Engineer: The target is a bacterial HicB family antitoxin, from a type II toxin-antitoxin system. Its site combines an exposed strand edge, the neighboring sheet and loops, and one face of a helix.

The target sequence is MKPDPRDYEIRIWHSAEKGDECFVAQAVEWPGIMAHGETREEAARQIQLALEGALQVAAEQGIKPPAPVLAHTSYTLQRRNCSTKPLRGAR

The starting design, a 92-residue minibinder, is MKIEKLSVKTDRKRNRIVAEAIADGRRYRVILELDSGEPGENGIRFYHPNGVLSIRQRFSLERAKVIAKVRGGSLLFVFVDKDGNIGALLVR

Modelled complex:
Amino acid sequence: MKPDPRDYEIRIWHSAEKGDECFVAQAVEWPGIMAHGETREEAARQIQLALEGALQVAAEQGIKPPAPVLAHTSYTLQRRNCSTKPLRGAR
Amino acid sequence: MKIEKLSVKTDRKRNRIVAEAIADGRRYRVILELDSGEPGENGIRFYHPNGVLSIRQRFSLERAKVIAKVRGGSLLFVFVDKDGNIGALLVR
């Protein structure tokens, strides 16, 4: 089954390199998939398009893409100073 | 947007693949460059006229290929090596 591009964890950062200032986006589970944009919002949109295309190419080439890690787990965020355990695993 | 031409040149001396495409009359150029010639985790540098992006992942230049796709008015360059490792950069 082909992973959903929305299921990948994304990191975005400001790249302030001279002559190459932009925001860079990268899929965490699939670090070779990257995109960039003039804003964080654009970089977020571009990385989703990049993942869609990369998944298409992987399928065409018979390559199994890395599985997303976090998308199929439930999180309950813990407040600082709370002793509640986070949920693990999905039902 | 329609890809009119894609050219790919592997330069083993400089540990890089240069991919160039013509789409809608505009020239796009992306370079995948490894920081070492040996298999394993490499620094990979993607170059577009407005910048260079670097990553670290396993990739081999041996029999690597480049596939270009249009996505949302942008051009996706996908680099695939002989072992199924993929690097990809979406450029505008």
């Amino acid at each position: 089954m082909k992973p959903d591009p929305r299921d990948y964890e994304i990191r975005i950062w400001h790249s302030a390199e001279k002559g190459d200032e932009c925001f860079v986006a990268q899929a965490v589970e699939w670090p070779g998939i990257m995109a960039h944009g003039e804003t964080r919002e654009e970089a977020a949109r571009q990385i989703q398009l990049a993942l869609e295309g990369a998944l298409q190419v992987a399928a065409e080439q018979g390559i199994k893409p890395p599985a997303p890690v976090l998308a199929h787990t439930s999180y309950t965020l813990q407040r600082r100073n709370c002793s509640t355990k986070p949920l693990r695993g999905a039902r | 947007m329609k890809i009119e031409k894609l050219s790919v040149k592997t330069d083993r001396k400089r540990n890089r693949i240069v991919a160039e495409a013509i789409a809608d009359g505009r020239r796009y150029r992306v370079i995948l460059e490894l920081d070492s010639g040996e298999p394993g985790e490499n620094g990979i540098r993607f170059y577009h006229p407005n910048g260079v992006l670097s990553i670290r992942q396993r990739f081999s230049l041996e029999r690597a290929k480049v596939i270009a796709k249009v996505r949302g008015g942008s051009l996706l360059f996908v680099f695939v090596d002989k072992d199924g490792n993929i690097g990809a950069l979406l450029v505008r």

How do they meet?

Analyst: Every structure and binding effect here is predicted by computation, not measured in a laboratory. The binder's eighth strand pairs with the target's backbone at Gly32 and Met34. Its sixth and seventh strands cover the target's helix, and its fifth lies against the target's sheet. Each step edits the parent, meaning the best binder so far.

Engineer: The first step is Leu76Ile, in the seventh strand, where the leucine rests on Ala50 and Gly53 of the target's helix. What happens?

Analyst: It underperforms the parent in silico, so leucine stays. Isoleucine touches the same residues, and binder Arg71 gains contact with target Leu49. The contacts don't explain the loss, though branching nearer the backbone may fit this flat patch less well.

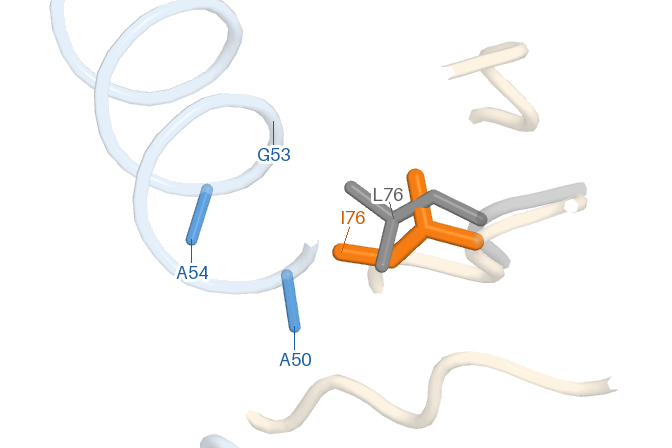
Leu76Ile beside target Ala50, Gly53 and Ala54, with the old side chain gray, the new one orange and the target's residues blue. Here and below, any dashes link polar atoms that lie close in one sampled model; the text counts only contacts that most of the models share.

Engineer: In the sixth strand, binder Lys65 hydrogen-bonds to target Gln61. What does Lys65Phe do?

Analyst: It scores about level with the parent and isn't kept. The ring lies against Gln61, so packing may make up for the lost hydrogen bond, or neither may matter much.

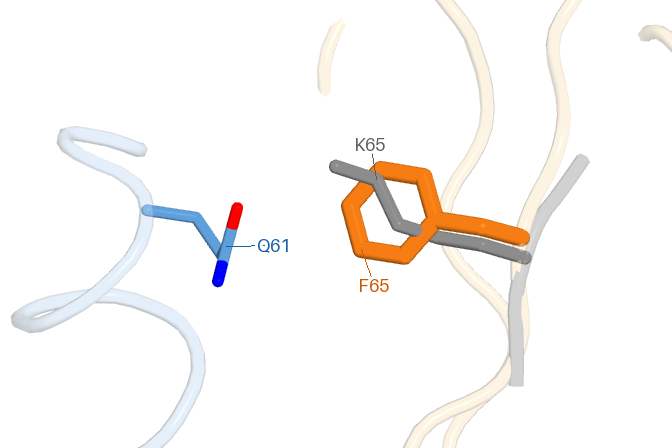
Lys65Phe shown with target Gln61.

Engineer: Along that strand, Arg71 lies over target Glu52 and Gly53 and hydrogen-bonds to Gln56. How about Arg71His?

Analyst: The modelled interaction gets weaker, and the edit is dropped. Histidine touches target Leu49, Glu52 and Gly53, with hydrogen bonds to Glu52 and the Leu49 backbone. Meanwhile, binder Lys69 takes over the bond to Gln56 and leaves target Val57. Disturbing that neighbor may cost more than the new bonds provide.

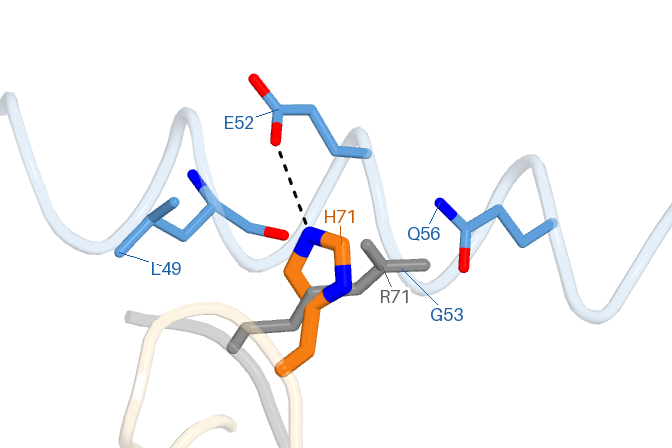
Arg71His among target Leu49, Glu52, Gly53 and Gln56.

Engineer: And Ile67Glu? This sixth-strand isoleucine sits against target Val57 and Gln61.

Analyst: That variant is less likely to bind, by the model, so isoleucine remains. Glutamate still touches Val57 and hydrogen-bonds to Gln61, which loses its bond to binder Lys65 and gains contact with binder Val80. The new negative charge lies close to target Glu60, making repulsion a likely cause.

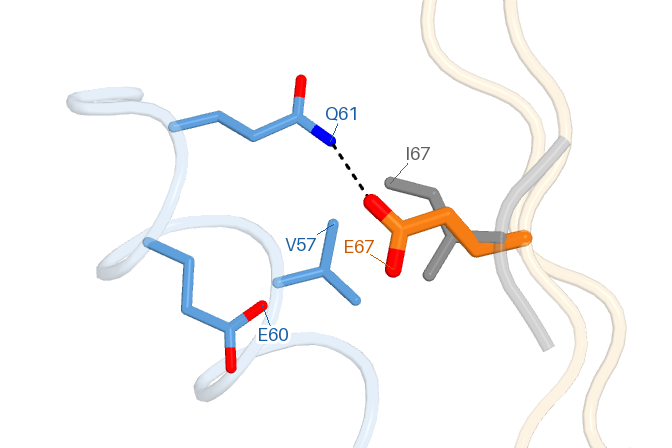
Ile67Glu with target Val57, Glu60 and Gln61.

Engineer: Binder Ala88, in the eighth strand, forms backbone hydrogen bonds with target Gly32 and Met34. What comes of Ala88Leu?

Analyst: It is computed to be unfavorable and is set aside. Leucine reaches target Ile33, Ala50 and Ala54, and binder Arg71 meets target Leu49. The Gly32 bond survives, but Met34 loses its backbone bonds to binder positions 88 and 90 and its contact with binder Leu89. The extra bulk probably pries the paired strands apart.

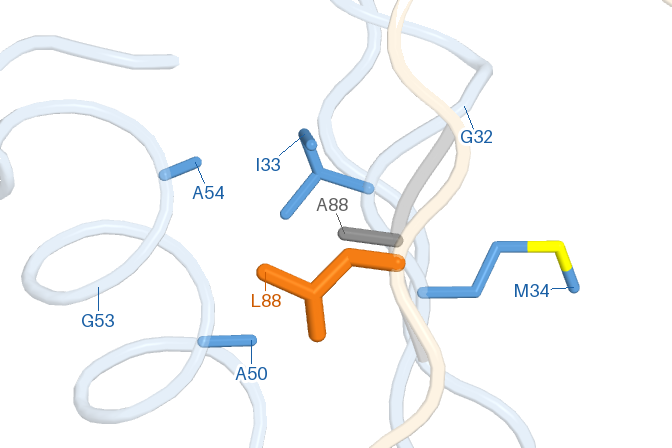
Ala88Leu amid target Gly32, Ile33, Met34, Ala50 and Ala54.

Engineer: In the fifth strand, binder Leu53 touches Val24 and Met34 on the target's sheet. How does Leu53Phe fare?

Analyst: It scores above the parent, so Phe53 is carried forward. Its partners are still Val24 and Met34. A broad, flat ring plausibly covers those hydrophobic side chains more fully than leucine does.

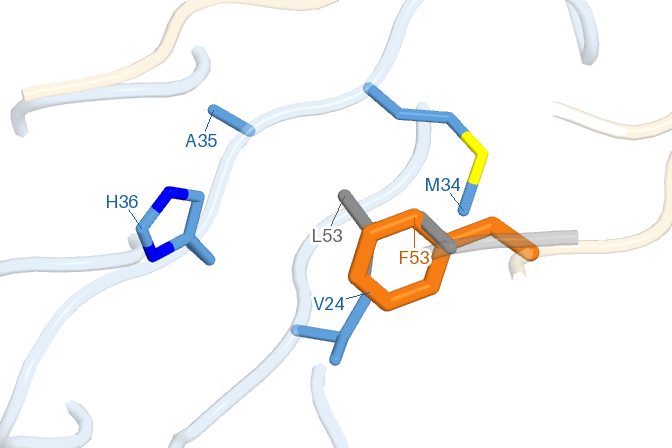
Leu53Phe next to target Val24, Met34, Ala35 and His36.

Engineer: At the binder's C-terminus, Arg92 now forms salt bridges with target Glu38 and Glu42 and leans on the latter. What about Arg92Lys?

Analyst: The modelled interaction is essentially unchanged, and arginine stays. Lysine bridges only to Glu42, which suggests that a positive charge near that glutamate is enough.

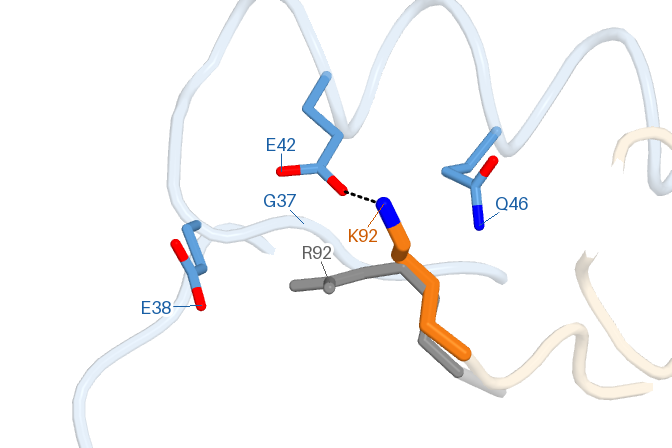
Arg92Lys near target Gly37, Glu38, Glu42 and Gln46.

Engineer: Binder Gly84, in the eighth strand, only grazes target Ile63. What happens with Gly84Trp?

Analyst: The design is far less likely to bind, by the model, and the parent stands. Tryptophan does settle against Ile63, so the contacts alone don't explain it. There may be too little room, or the binder may need a backbone shape that glycine adopts most easily.

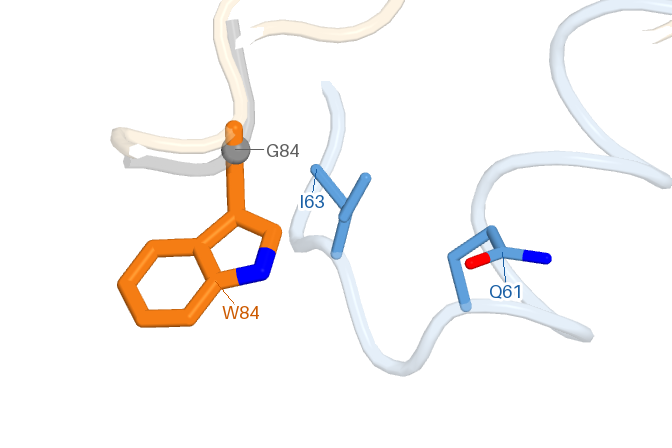
Gly84Trp alongside target Gln61 and Ile63.

Engineer: Ala88Val returns to the alanine whose backbone pairs with target Gly32 and Met34. What is the result?

Analyst: It scores far below the parent and is discarded. Like leucine, valine keeps the Gly32 bond and touches target Ile33, Ala50 and Ala54, while Met34 loses its backbone pairing with binder positions 88 and 90 and its contact with binder Leu89. Even modest added bulk seems to wedge the strands open.

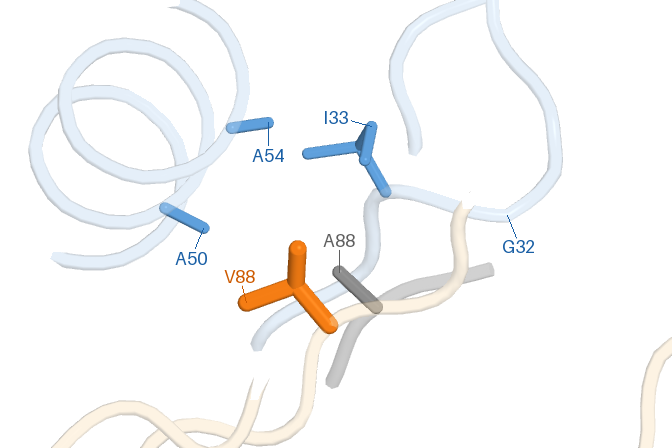
Ala88Val with target Gly32, Ile33, Ala50 and Ala54.

Engineer: And Ala88Ser, replacing that same strand-pairing alanine with something small and polar?

Analyst: It is computed to be strongly unfavorable, so alanine remains. The backbone bonds to target Gly32 and Met34 persist, so lost pairing can't be the reason. Serine may bury a hydroxyl in a nonpolar space, giving up water without finding a new partner.

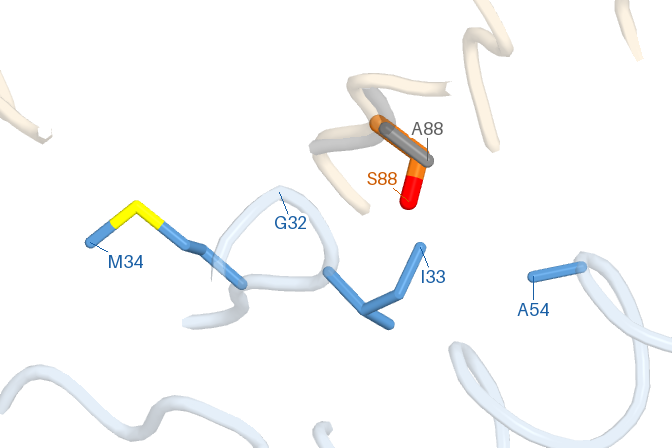
Ala88Ser beside target Gly32, Ile33, Met34 and Ala54.

Engineer: What does Gly84Leu do, at the glycine that just brushes target Ile63?

Analyst: The modelled interaction gets much weaker, and glycine is retained. Leucine and binder Val80 both contact Ile63, while binder Ile55 loses touch with target Pro31. Since tryptophan also fares poorly, a bulky side chain here probably strains the backbone or shifts how the binder sits.

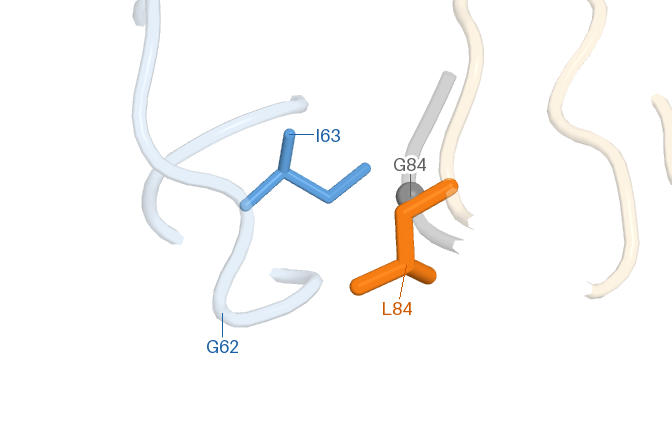
Gly84Leu near target Gly62 and Ile63.

Engineer: Binder Lys69, in the sixth strand, lies across target Val57 and forms a salt bridge with Glu60. How does Lys69Tyr compare?

Analyst: It underperforms in silico by a wide margin and isn't adopted. Tyrosine keeps the Val57 contact and hydrogen-bonds to Glu60. A neutral hydroxyl on a rigid ring is apparently a poor substitute for a positive charge on a flexible chain.

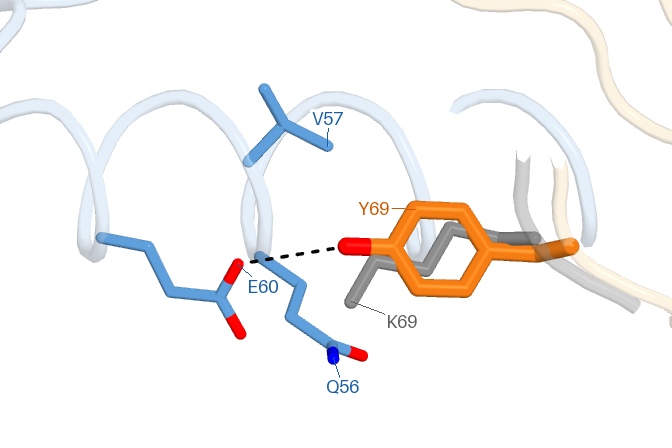
Lys69Tyr with target Gln56, Val57 and Glu60.

Engineer: Leu76Asn changes the leucine covering target Ala50 and Gly53. Where does that land?

Analyst: It scores far below the parent, which keeps its leucine. Asparagine makes only glancing contact with target Leu49, Ala50, Gly53 and Ala54. Taken with the isoleucine result, this suggests that the shallow, nonpolar patch calls for both leucine's shape and its hydrophobicity.

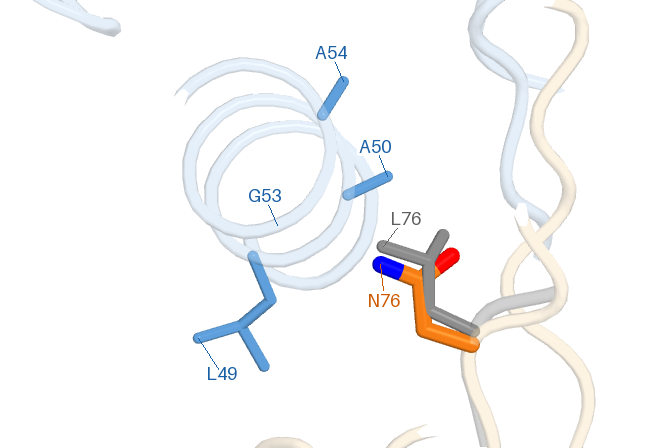
Leu76Asn facing target Leu49, Ala50, Gly53 and Ala54.

Engineer: What about Arg92Tyr, at the terminal arginine that pairs with target Glu38 and Glu42?

Analyst: The edit is computed to be unfavorable and is left out. Tyrosine lies against target His36 and Gly37 instead, the salt bridges vanish, and binder Leu90 loses contact with target Leu49. Because lysine is tolerated, the missing charge is the likely cause.

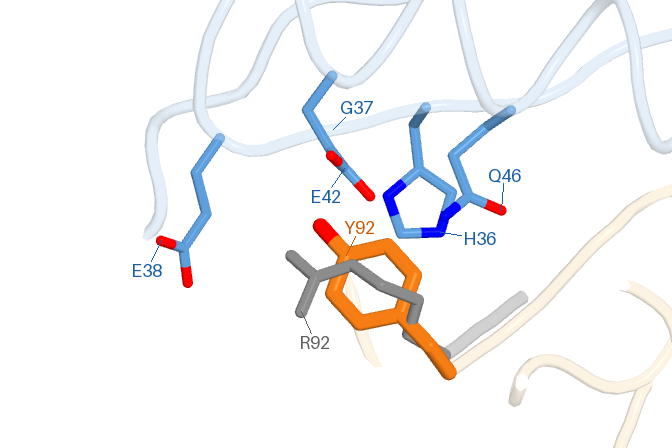
Arg92Tyr among target His36, Gly37, Glu38, Glu42 and Gln46.

Engineer: In the fifth strand, binder Gly51 hydrogen-bonds through its backbone to target Asp20. What follows from Gly51Arg?

Analyst: The design is more likely to bind, by the model, and Arg51 joins Phe53 in the parent. Arginine rests against target Asp20 and Cys22, forms salt bridges with Asp20 and Glu38, and hydrogen-bonds to His36 and the Glu21 backbone. The gain probably comes from a long, positive side chain reaching acidic loops that glycine cannot span.

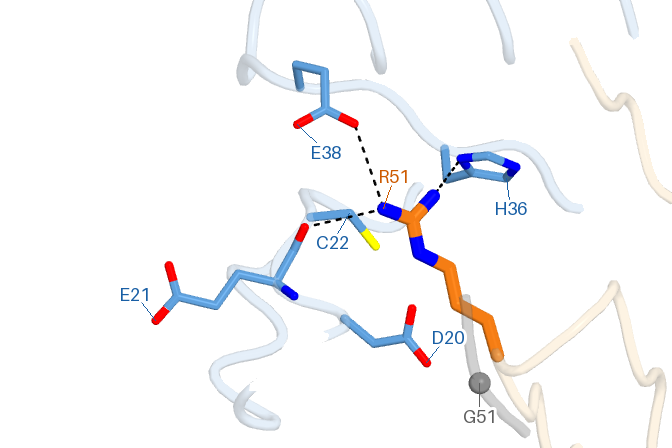
Gly51Arg with target Asp20, Glu21, Cys22, His36 and Glu38.

Engineer: In this parent, binder Arg92 still bridges to target Glu38 and Glu42. How does Arg92Lys do here?

Analyst: Again it scores about the same as the parent and isn't taken up. Lysine touches Glu42 and keeps that salt bridge, supporting the idea that the link from this position to Glu38 is dispensable.

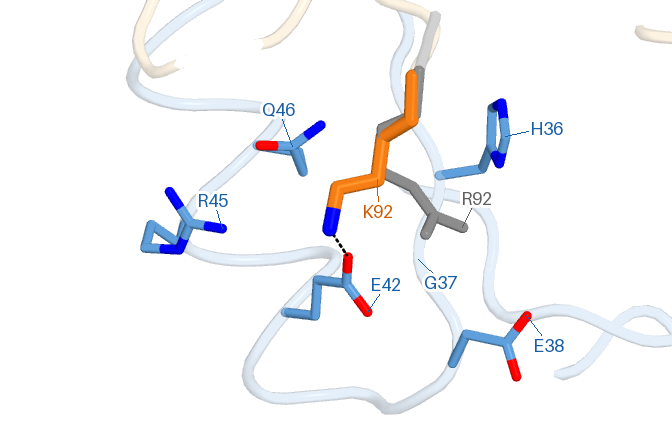
Arg92Lys beside target His36, Glu38, Glu42, Arg45 and Gln46.

Engineer: Binder Ile55, in the fifth strand, contacts target Pro31, Gly32 and Met34. What does Ile55Ser do?

Analyst: The modelled interaction gets stronger, and Ser55 enters the parent. Serine gives up that packing for a hydrogen bond to the Pro31 backbone, and binder Gln57 now rests against Gly32. The exposed backbone of this target loop may suit a small polar partner better than a bulky hydrophobic one.

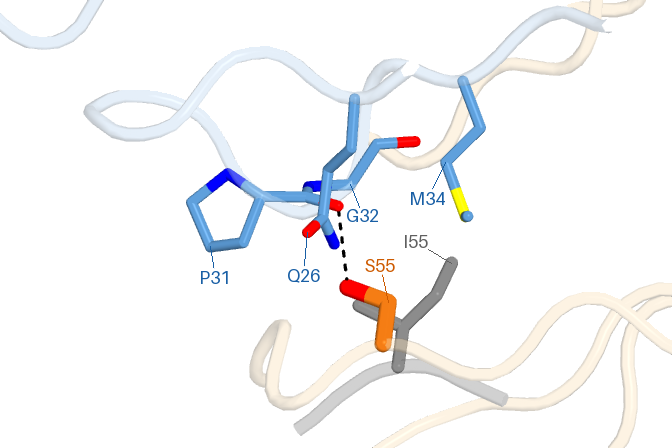
Ile55Ser near target Gln26, Pro31, Gly32 and Met34.

Engineer: Binder Arg71 now covers target Glu52 and Gly53, with a salt bridge to Glu52 and a hydrogen bond to Gln56. And Arg71Ser?

Analyst: It performs about equally in silico, so the parent is unchanged. Serine touches target Leu49 and hydrogen-bonds to its backbone, perhaps offsetting what is lost. Arginine therefore seems replaceable, and histidine's setback probably reflects its own fit more than the missing charge.

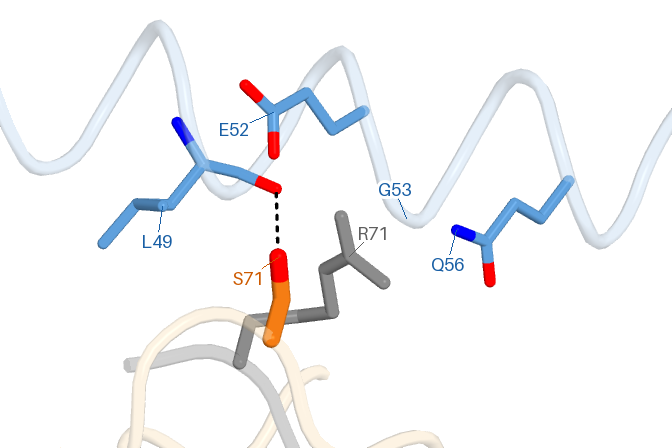
Arg71Ser with target Leu49, Glu52, Gly53 and Gln56.

Engineer: In the eighth strand, binder Gly87 makes faint contact with target Gly32. How does Gly87Ala turn out?

Analyst: It is about as likely to bind as the parent, by the model, and isn't kept. Alanine sits against Gly32, binder Ser55 gains a hydrogen bond to target Gln26, and the backbone of binder Ile86 bonds to target Trp30. Binder Arg71 loses its packing against target Glu52. These changes may be minor or may cancel out.

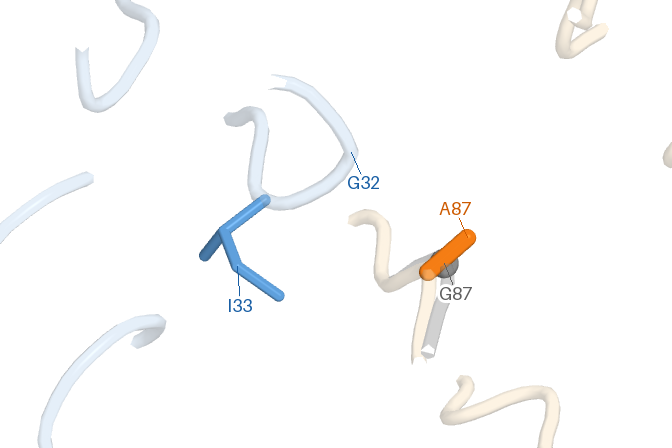
Gly87Ala next to target Gly32 and Ile33.

Engineer: Which design is best overall?

Analyst: The one carrying Leu53Phe, Gly51Arg and Ile55Ser. It far outperforms the starting design in silico, and its interface is predicted with confidence.

Its sequence is MKIEKLSVKTDRKRNRIVAEAIADGRRYRVILELDSGEPGENGIRFYHPNRVFSSRQRFSLERAKVIAKVRGGSLLFVFVDKDGNIGALLVR

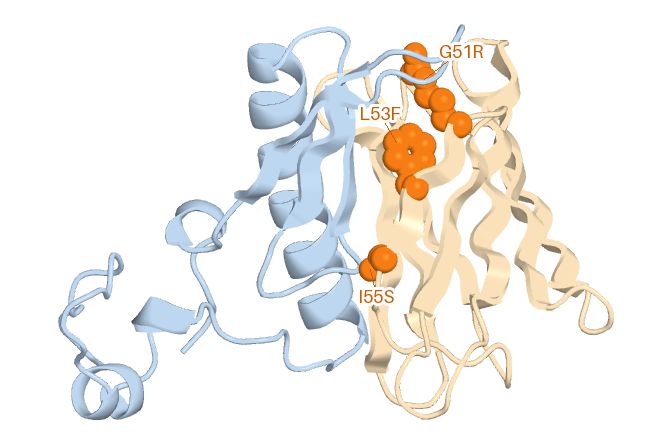
The whole final complex, with the target pale blue, the binder pale orange and the side chains that differ from the start as orange spheres.

Engineer: So what does this target want from a binder?

Analyst: The predictions favor an intact strand pairing, with binder Ala88 and Leu90 bonded to the target's backbone along Gly32 and Met34. Position 88 does best small and nonpolar, and position 84 as glycine. Against the target's helix, they favor binder Leu76 over Ala50 and Gly53, a hydrophobic Ile67 on Val57, and a positive Lys69 by Glu60. Either arginine or lysine serves at binder position 92, near target Glu42.

On the target's sheet and loops, the predictions favor an aromatic ring at binder position 53 over Val24 and Met34, arginine at 51 between Asp20 and Glu38, and a small hydrogen-bond donor at 55 facing the Pro31 backbone. Binder positions 65, 71 and 87 allow some variation, though histidine at 71 is disfavored.

They argue against bulk at binder positions 84 and 88, polar side chains at 76 and 88, a negative charge at 67, and removing the positive charge at 69 or 92. In these models, extra side-chain contact does not make up for disrupting the paired backbones.